Biochemist: The target is an HPt domain-containing protein from Roseobacteraceae: MIHETQGLPGVDRIQTRFLDMLKDRQATIANLALGAWEGDTVEDINESLTQARGILHQIAATAGSISFDDLGATARACGLKIDDHLKGPDADLALCPGELVLYMDHFVQSCGALIEQHPQLVRV

The starting nanobody, numbered sequentially along its chain, is: QVQLQESGGGLVQAGGSLRLSCKASGITVSDALMTWYRQAPGKERELVALILSSGLSGTVDSVKGRFTISRDNVQNTVYLEMNNLKPEDTAVYYCNAQSFRSNSEYWGQGTQVTVSS

Structural biologist: All structures and outcomes here are computed predictions, not measurements.

Biochemist: The first trial edits the binder with S53G/L56I/F100L. In CDR2, S53 hydrogen-bonds to target D105 and Q109, and L56 rests against target A30. In CDR3, F100 meets target L102 and H106. What happens?

Structural biologist: It ranks worse, and the pose moves. G53 keeps only the backbone bond to D105, I56 adds target L34, and L100 trades H106 for target E99 and Y103. Losing the serine hydroxyl may matter, but the edits aren't separated.

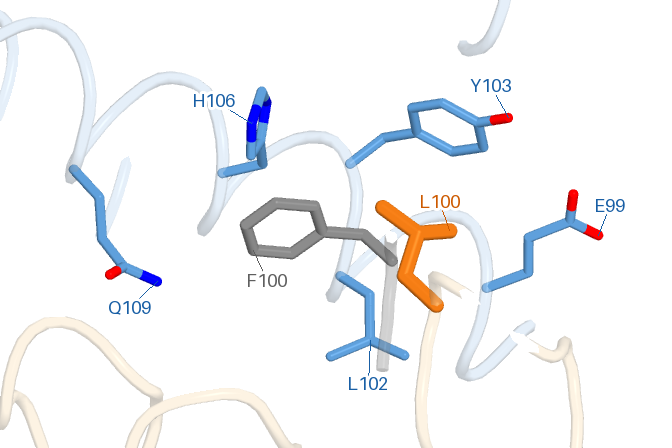
F100L near target E99, L102, Y103, H106 and Q109, with the old side chain gray, the new one orange and target residues blue. The close-ups each come from a single predicted structure, whose polar contacts are dashed; some don't hold up in repeat predictions, and the text doesn't count them.

Biochemist: What about S99L, where the CDR3 serine only grazes target L102?

Structural biologist: That ranks better and becomes the working design. Leucine also just grazes L102, so the contacts don't explain the gain.

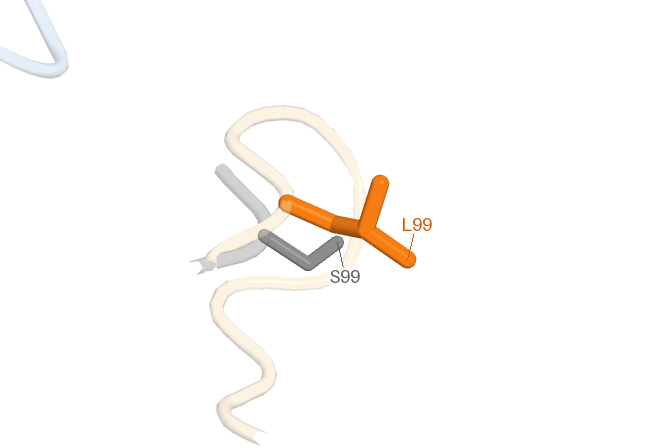
S99L, with no target residue close enough to draw.

Biochemist: And D31T in CDR1? The aspartate brushes target Q109.

Structural biologist: It ranks better too, and is carried forward. T31 makes a backbone hydrogen bond to Q109. Removing a negative charge may help the loop settle against this face.

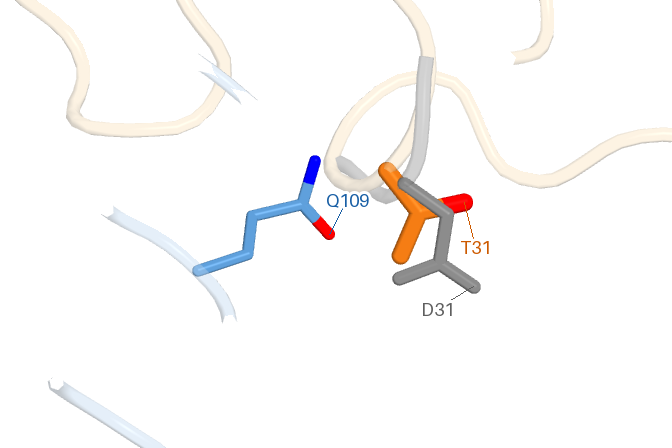
D31T beside target Q109.

Biochemist: Next is L50F/S53T/S54A, all in CDR2. L50 lies against target W37, S53 bonds to target D105 and Q109, and S54 skims target A30, D105 and V108.

Structural biologist: This ranks far worse, with no reliable placement of the binder. Extra bulk at 50 or branching at 53 might crowd the interface, but that is conjecture.

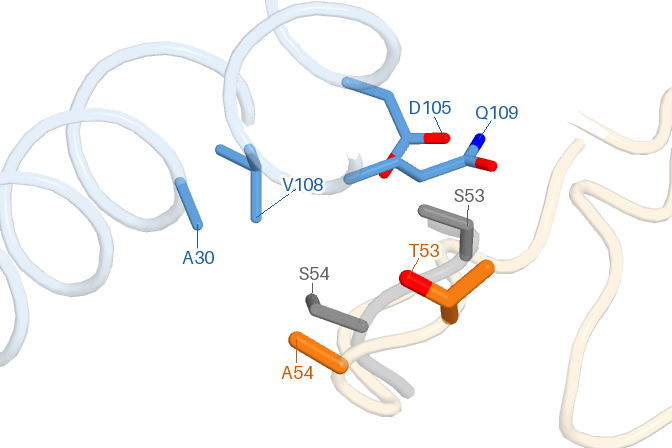
S53T and S54A with target A30, D105, V108 and Q109.

Biochemist: L50W/S53L/Q98I changes the same L50 and S53, plus CDR3's Q98, which touches target L102.

Structural biologist: Again far worse, and the predicted complex is too uncertain to read. Both trials enlarge 50 and replace S53, so I can't apportion blame.

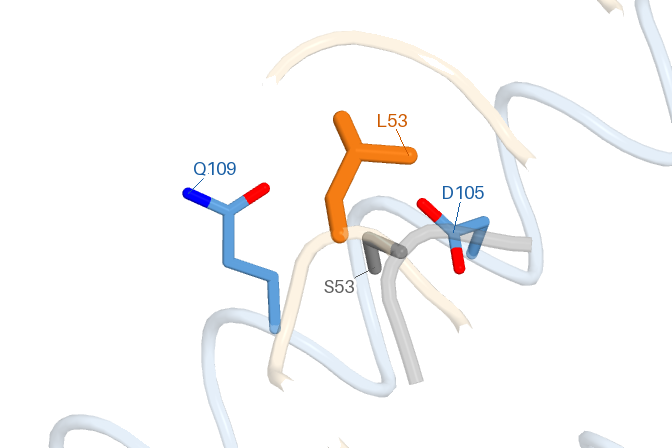
S53L with target D105 and Q109.

Biochemist: How does S54L fare, given the serine's faint contact with target A30, D105 and V108?

Structural biologist: It ranks worse. Leucine reaches target Q26, A27 and V108, but binder T31 and S53 lose their bonds to target Q109, and binder L33 leaves target V101. Those losses apparently outweigh the added packing here.

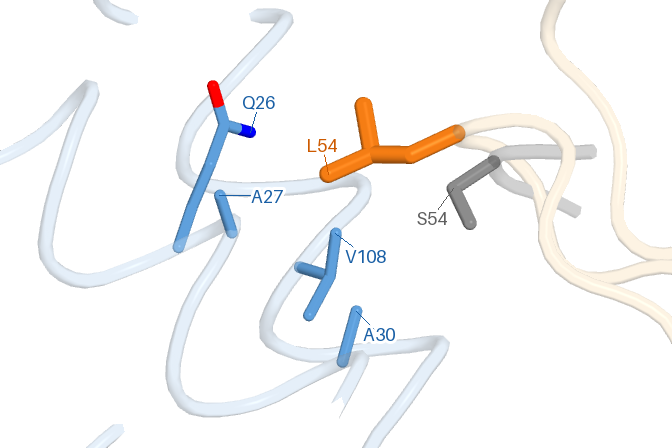
S54L among target Q26, A27, A30 and V108.

Biochemist: Take S53A/S57M/F100Q. S53 has its bonds to target D105 and Q109, CDR2's S57 grazes target L34 and E38, and F100 now covers target L102, Y103 and H106.

Structural biologist: The variant ranks far worse and has no trustworthy pose. It gives up both a hydroxyl and an aromatic ring, and either could be costly.

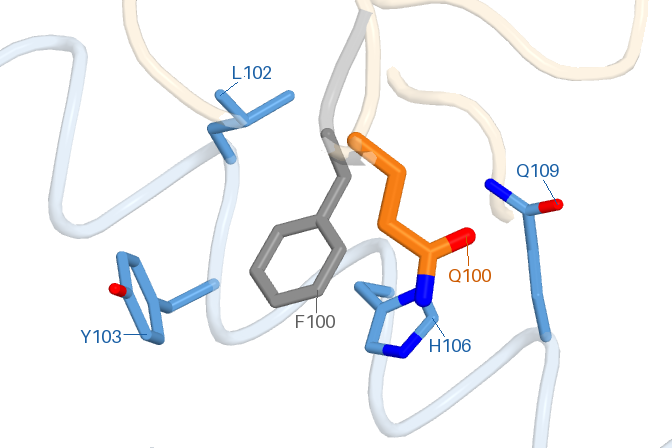
F100Q, laid onto the earlier pose, with target L102, Y103, H106 and Q109.

Biochemist: And S54D/L99Y/F100L? S54 lightly touches target A30, D105 and V108, L99 brushes target L102, and F100 sits as before.

Structural biologist: That ranks worse. D54 meets V108, Y99 finds no lasting contact, and L100 keeps the phenylalanine's partners, while binder S53 loses its bond to target Q109. An aspartate near D105 might be repelled, though it isn't tested alone.

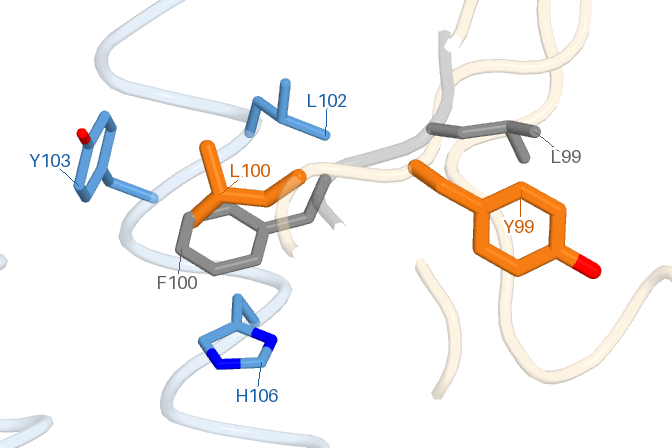
F100L and L99Y with target L102, Y103 and H106.

Biochemist: Then comes S53A/L56V/F100L. S53 and F100 have the same partners, and L56 lies along target A30, N31 and L34.

Structural biologist: It ranks far worse. V56 preserves those contacts, and L100 shifts to target H106, Q109 and S110, bonding to Q109 through the backbone. A53 retains only the backbone bond to target D105, and binder T31 and L33 lose target Q109 and V101, respectively. The missing hydroxyl is again a suspect.

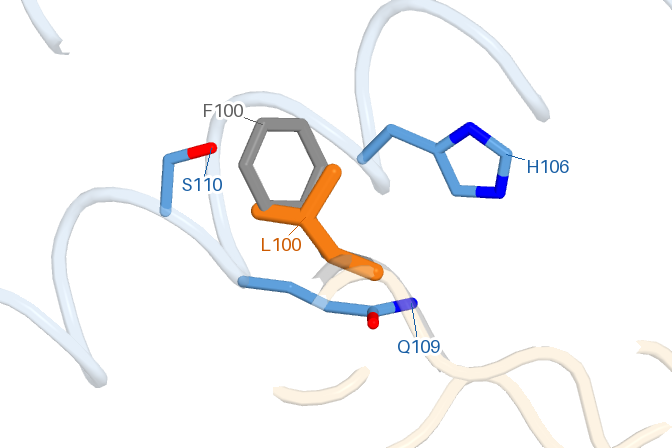
F100L, with the old binder laid onto the new pose, beside target H106, Q109 and S110.

Biochemist: What of A32G? This CDR1 alanine has no consistent target contact.

Structural biologist: The design ranks worse. Glycine makes none either, and neighboring T31 loses its bond to target Q109, perhaps because the loop loosens.

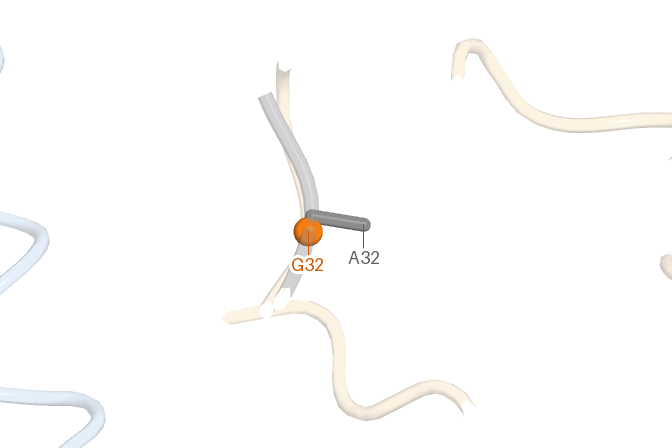
A32G, with no target residue within drawing range.

Biochemist: L52M changes a CDR2 leucine that sits against target A30 and D105.

Structural biologist: The ranking is about the same, so the working design stays. Methionine keeps both partners and adds target A33, suggesting room for a longer, flexible hydrophobic chain.

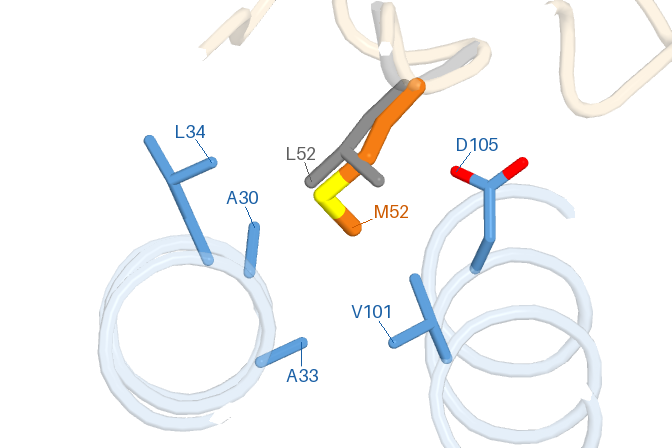
L52M with target A30, A33, L34, V101 and D105.

Biochemist: And S57K, where serine just reaches target L34 and E38?

Structural biologist: Far worse. Lysine still only skims them and forms no salt bridge with E38. The contacts don't account for such a drop.

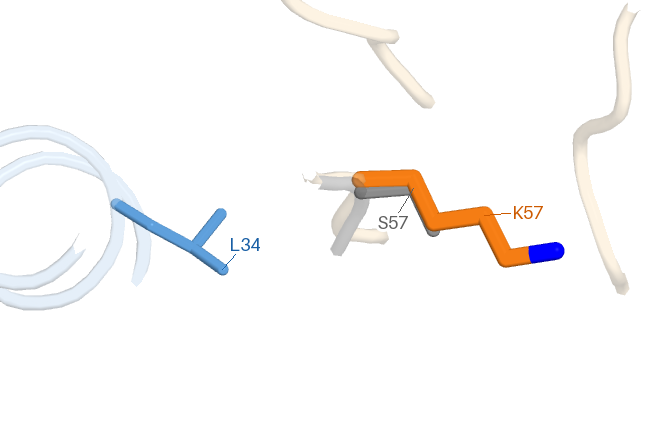
S57K beside target L34.

Biochemist: Consider L33I/L52V/L56H. CDR1's L33 touches target V101 and L102, L52 meets target A30 and D105, and L56 meets target A30, N31 and L34.

Structural biologist: It ranks far worse, without a dependable binding pose. Isoleucine and valine branch close to the backbone and may fit poorly, but so may histidine's ring.

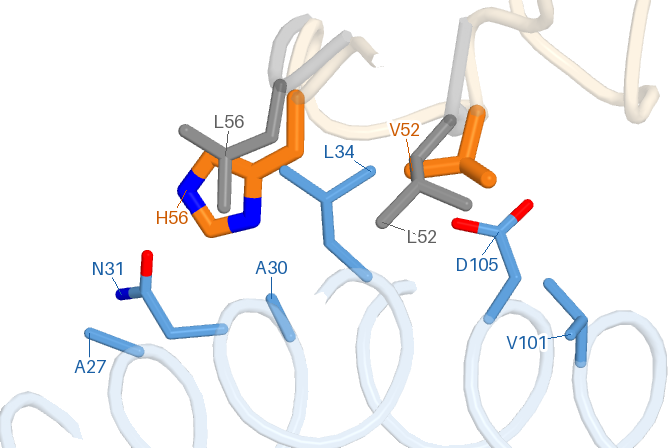
L56H and L52V, laid onto the earlier pose, with target A27, A30, N31, L34, V101 and D105.

Biochemist: What does S53Y do alone, replacing the serine bonded to target D105 and Q109?

Structural biologist: It ranks far worse. Tyrosine leans on target V108 and Q109 and keeps the backbone bond to D105, but the side-chain bonds vanish. Binder T31, L33 and K64 also lose their links to target Q109, V101 and E38, respectively. Together with the other replacements, this suggests the site needs serine's small size and well-placed hydroxyl.

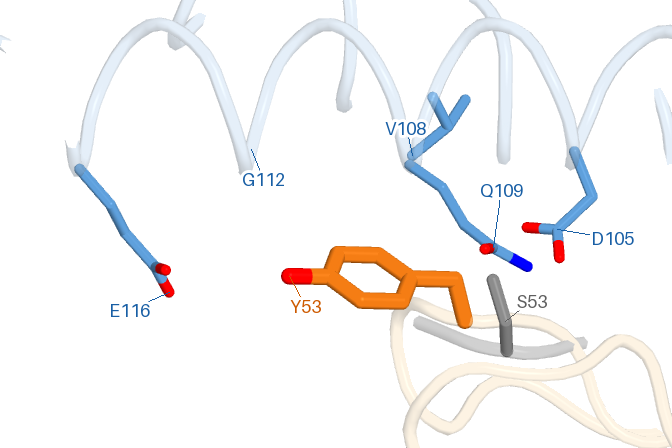
S53Y with target D105, V108, Q109, G112 and E116.

Biochemist: Now A32G/L52M/S54L together. A32 has no stable partner, L52 touches target A30 and D105, and S54 skims those and target V108.

Structural biologist: The combination ranks better and becomes the working design, although none of these edits helped alone. G32 brushes target D105 and Q109, M52 adds target V101, and L54 meets target Q26 and V108. Binder L33 moves from V101 to D105, and binder L50 picks up V101. Binder T31 and S53 lose their bonds to Q109, but binder Q98 gains one through the backbone. The edits probably let the loops resettle together.

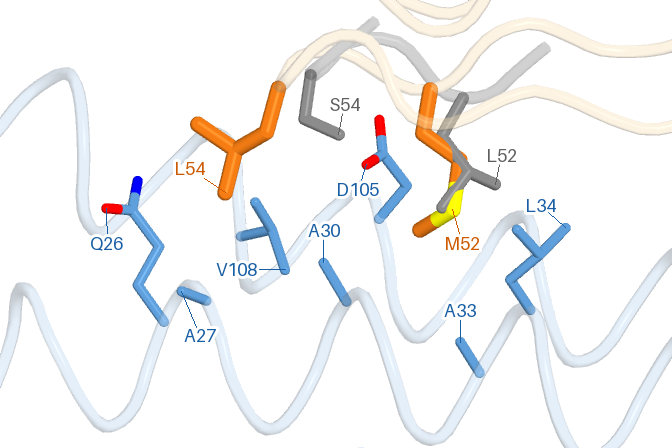
L52M and S54L with target Q26, A27, A30, A33, L34, D105 and V108.

Biochemist: How about G32A/L56Q/L99S? G32 grazes target D105 and Q109, L56 touches target A30 and N31, and L99 brushes Q109.

Structural biologist: It ranks better and is kept. The restored A32 and S99 remain marginal contacts. Q56 lies against A30 and target L34 and hydrogen-bonds to N31, while binder M52 and L54 add target A33 and A27, respectively. Glutamine plausibly suits this partly polar patch, though the reversions may contribute.

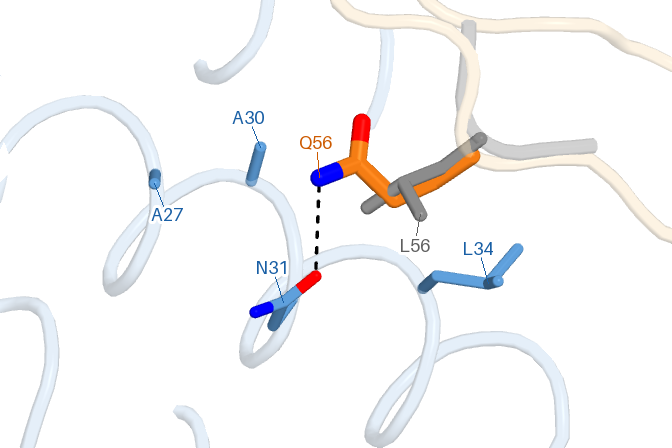
L56Q with target A27, A30, N31 and L34.

Biochemist: And F100G? The ring now spans target H106, Q109, S110 and A113, with a backbone bond to Q109.

Structural biologist: That ranks worse. The backbone bond survives, but the packing disappears, and binder Q56 loses target L34. Covering this helix surface probably adds to predicted binding.

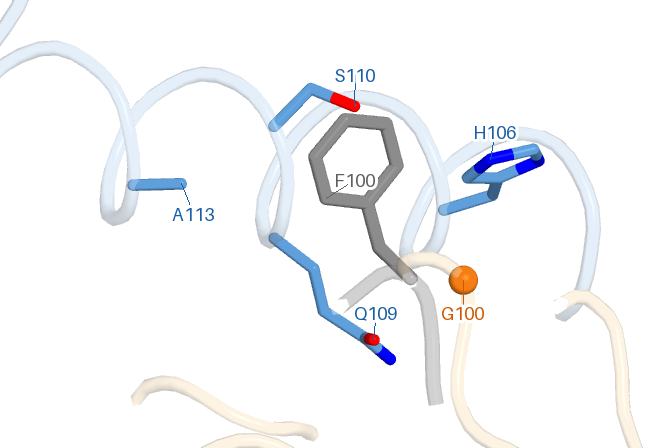
F100G with target H106, Q109, S110 and A113.

Biochemist: What about L50G, where leucine rests against target W37 and V101?

Structural biologist: It ranks far worse, and the binder shifts. Glycine scarcely reaches W37. Binder L33 moves from target D105 onto W37 and V101, and binder T31 regains its bond to target Q109, but binder L54 loses target A27 and binder Q56 its bond to target N31. Leucine likely fills a hydrophobic space that sets the pose.

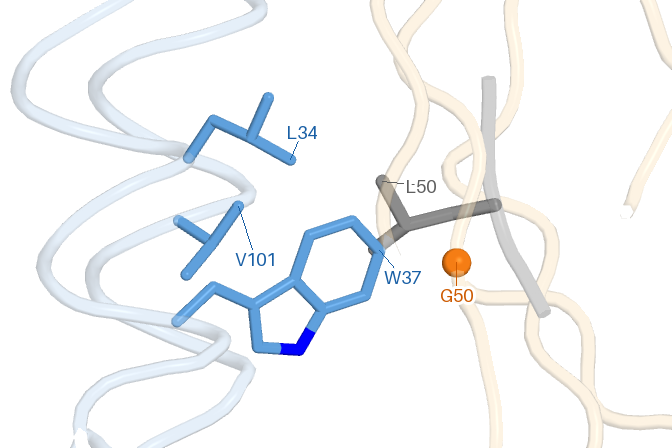
L50G with target L34, W37 and V101.

Biochemist: Which design is best overall?

Structural biologist: The one carrying D31T/L52M/S54L/L56Q, which ranks far better than the start and has a confidently predicted interface: QVQLQESGGGLVQAGGSLRLSCKASGITVSTALMTWYRQAPGKERELVALIMSLGQSGTVDSVKGRFTISRDNVQNTVYLEMNNLKPEDTAVYYCNAQSFRSNSEYWGQGTQVTVSS

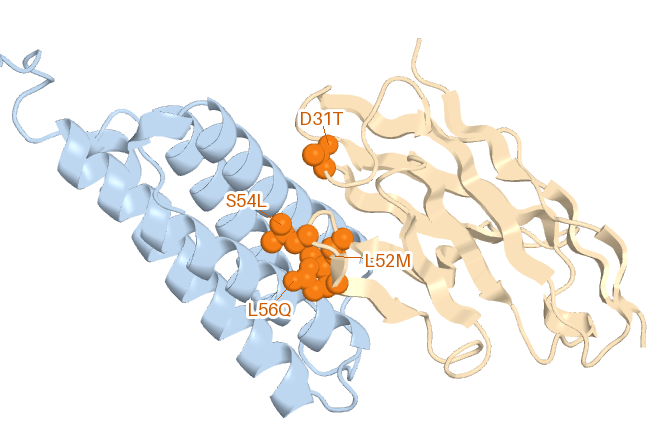
The final complex, target pale blue and binder pale orange, with side chains that differ from the start as orange spheres.

Biochemist: So what does this target want from a binder?

Structural biologist: The predictions favor hydrophobic coverage of its helices around a few polar anchors. Binder L50 covers target W37 and V101, with framework L47 and V60 also against W37. Binder S53 supplies a small hydroxyl for target D105, and binder F100 a broad ring for target H106 through A113. Binder M52 and L54 extend the packing toward target A33 and Q26, though they helped only in combination, and binder Q56 offers an amide to target N31.

Untested individually, binder L33 and Q98 meet target L102, and binder R101 forms a salt bridge with target E116. Binder D61 sits near the like-charged target D40, a possible liability.

The predictions disfavor replacing binder S53, stripping the side chain from 50 or 100, and lysine at 57. Aromatics at 50 are doubtful, having appeared only alongside S53 edits. Extra contacts do not ensure a better ranking, and an edit that ranks worse alone can belong to a favored combination.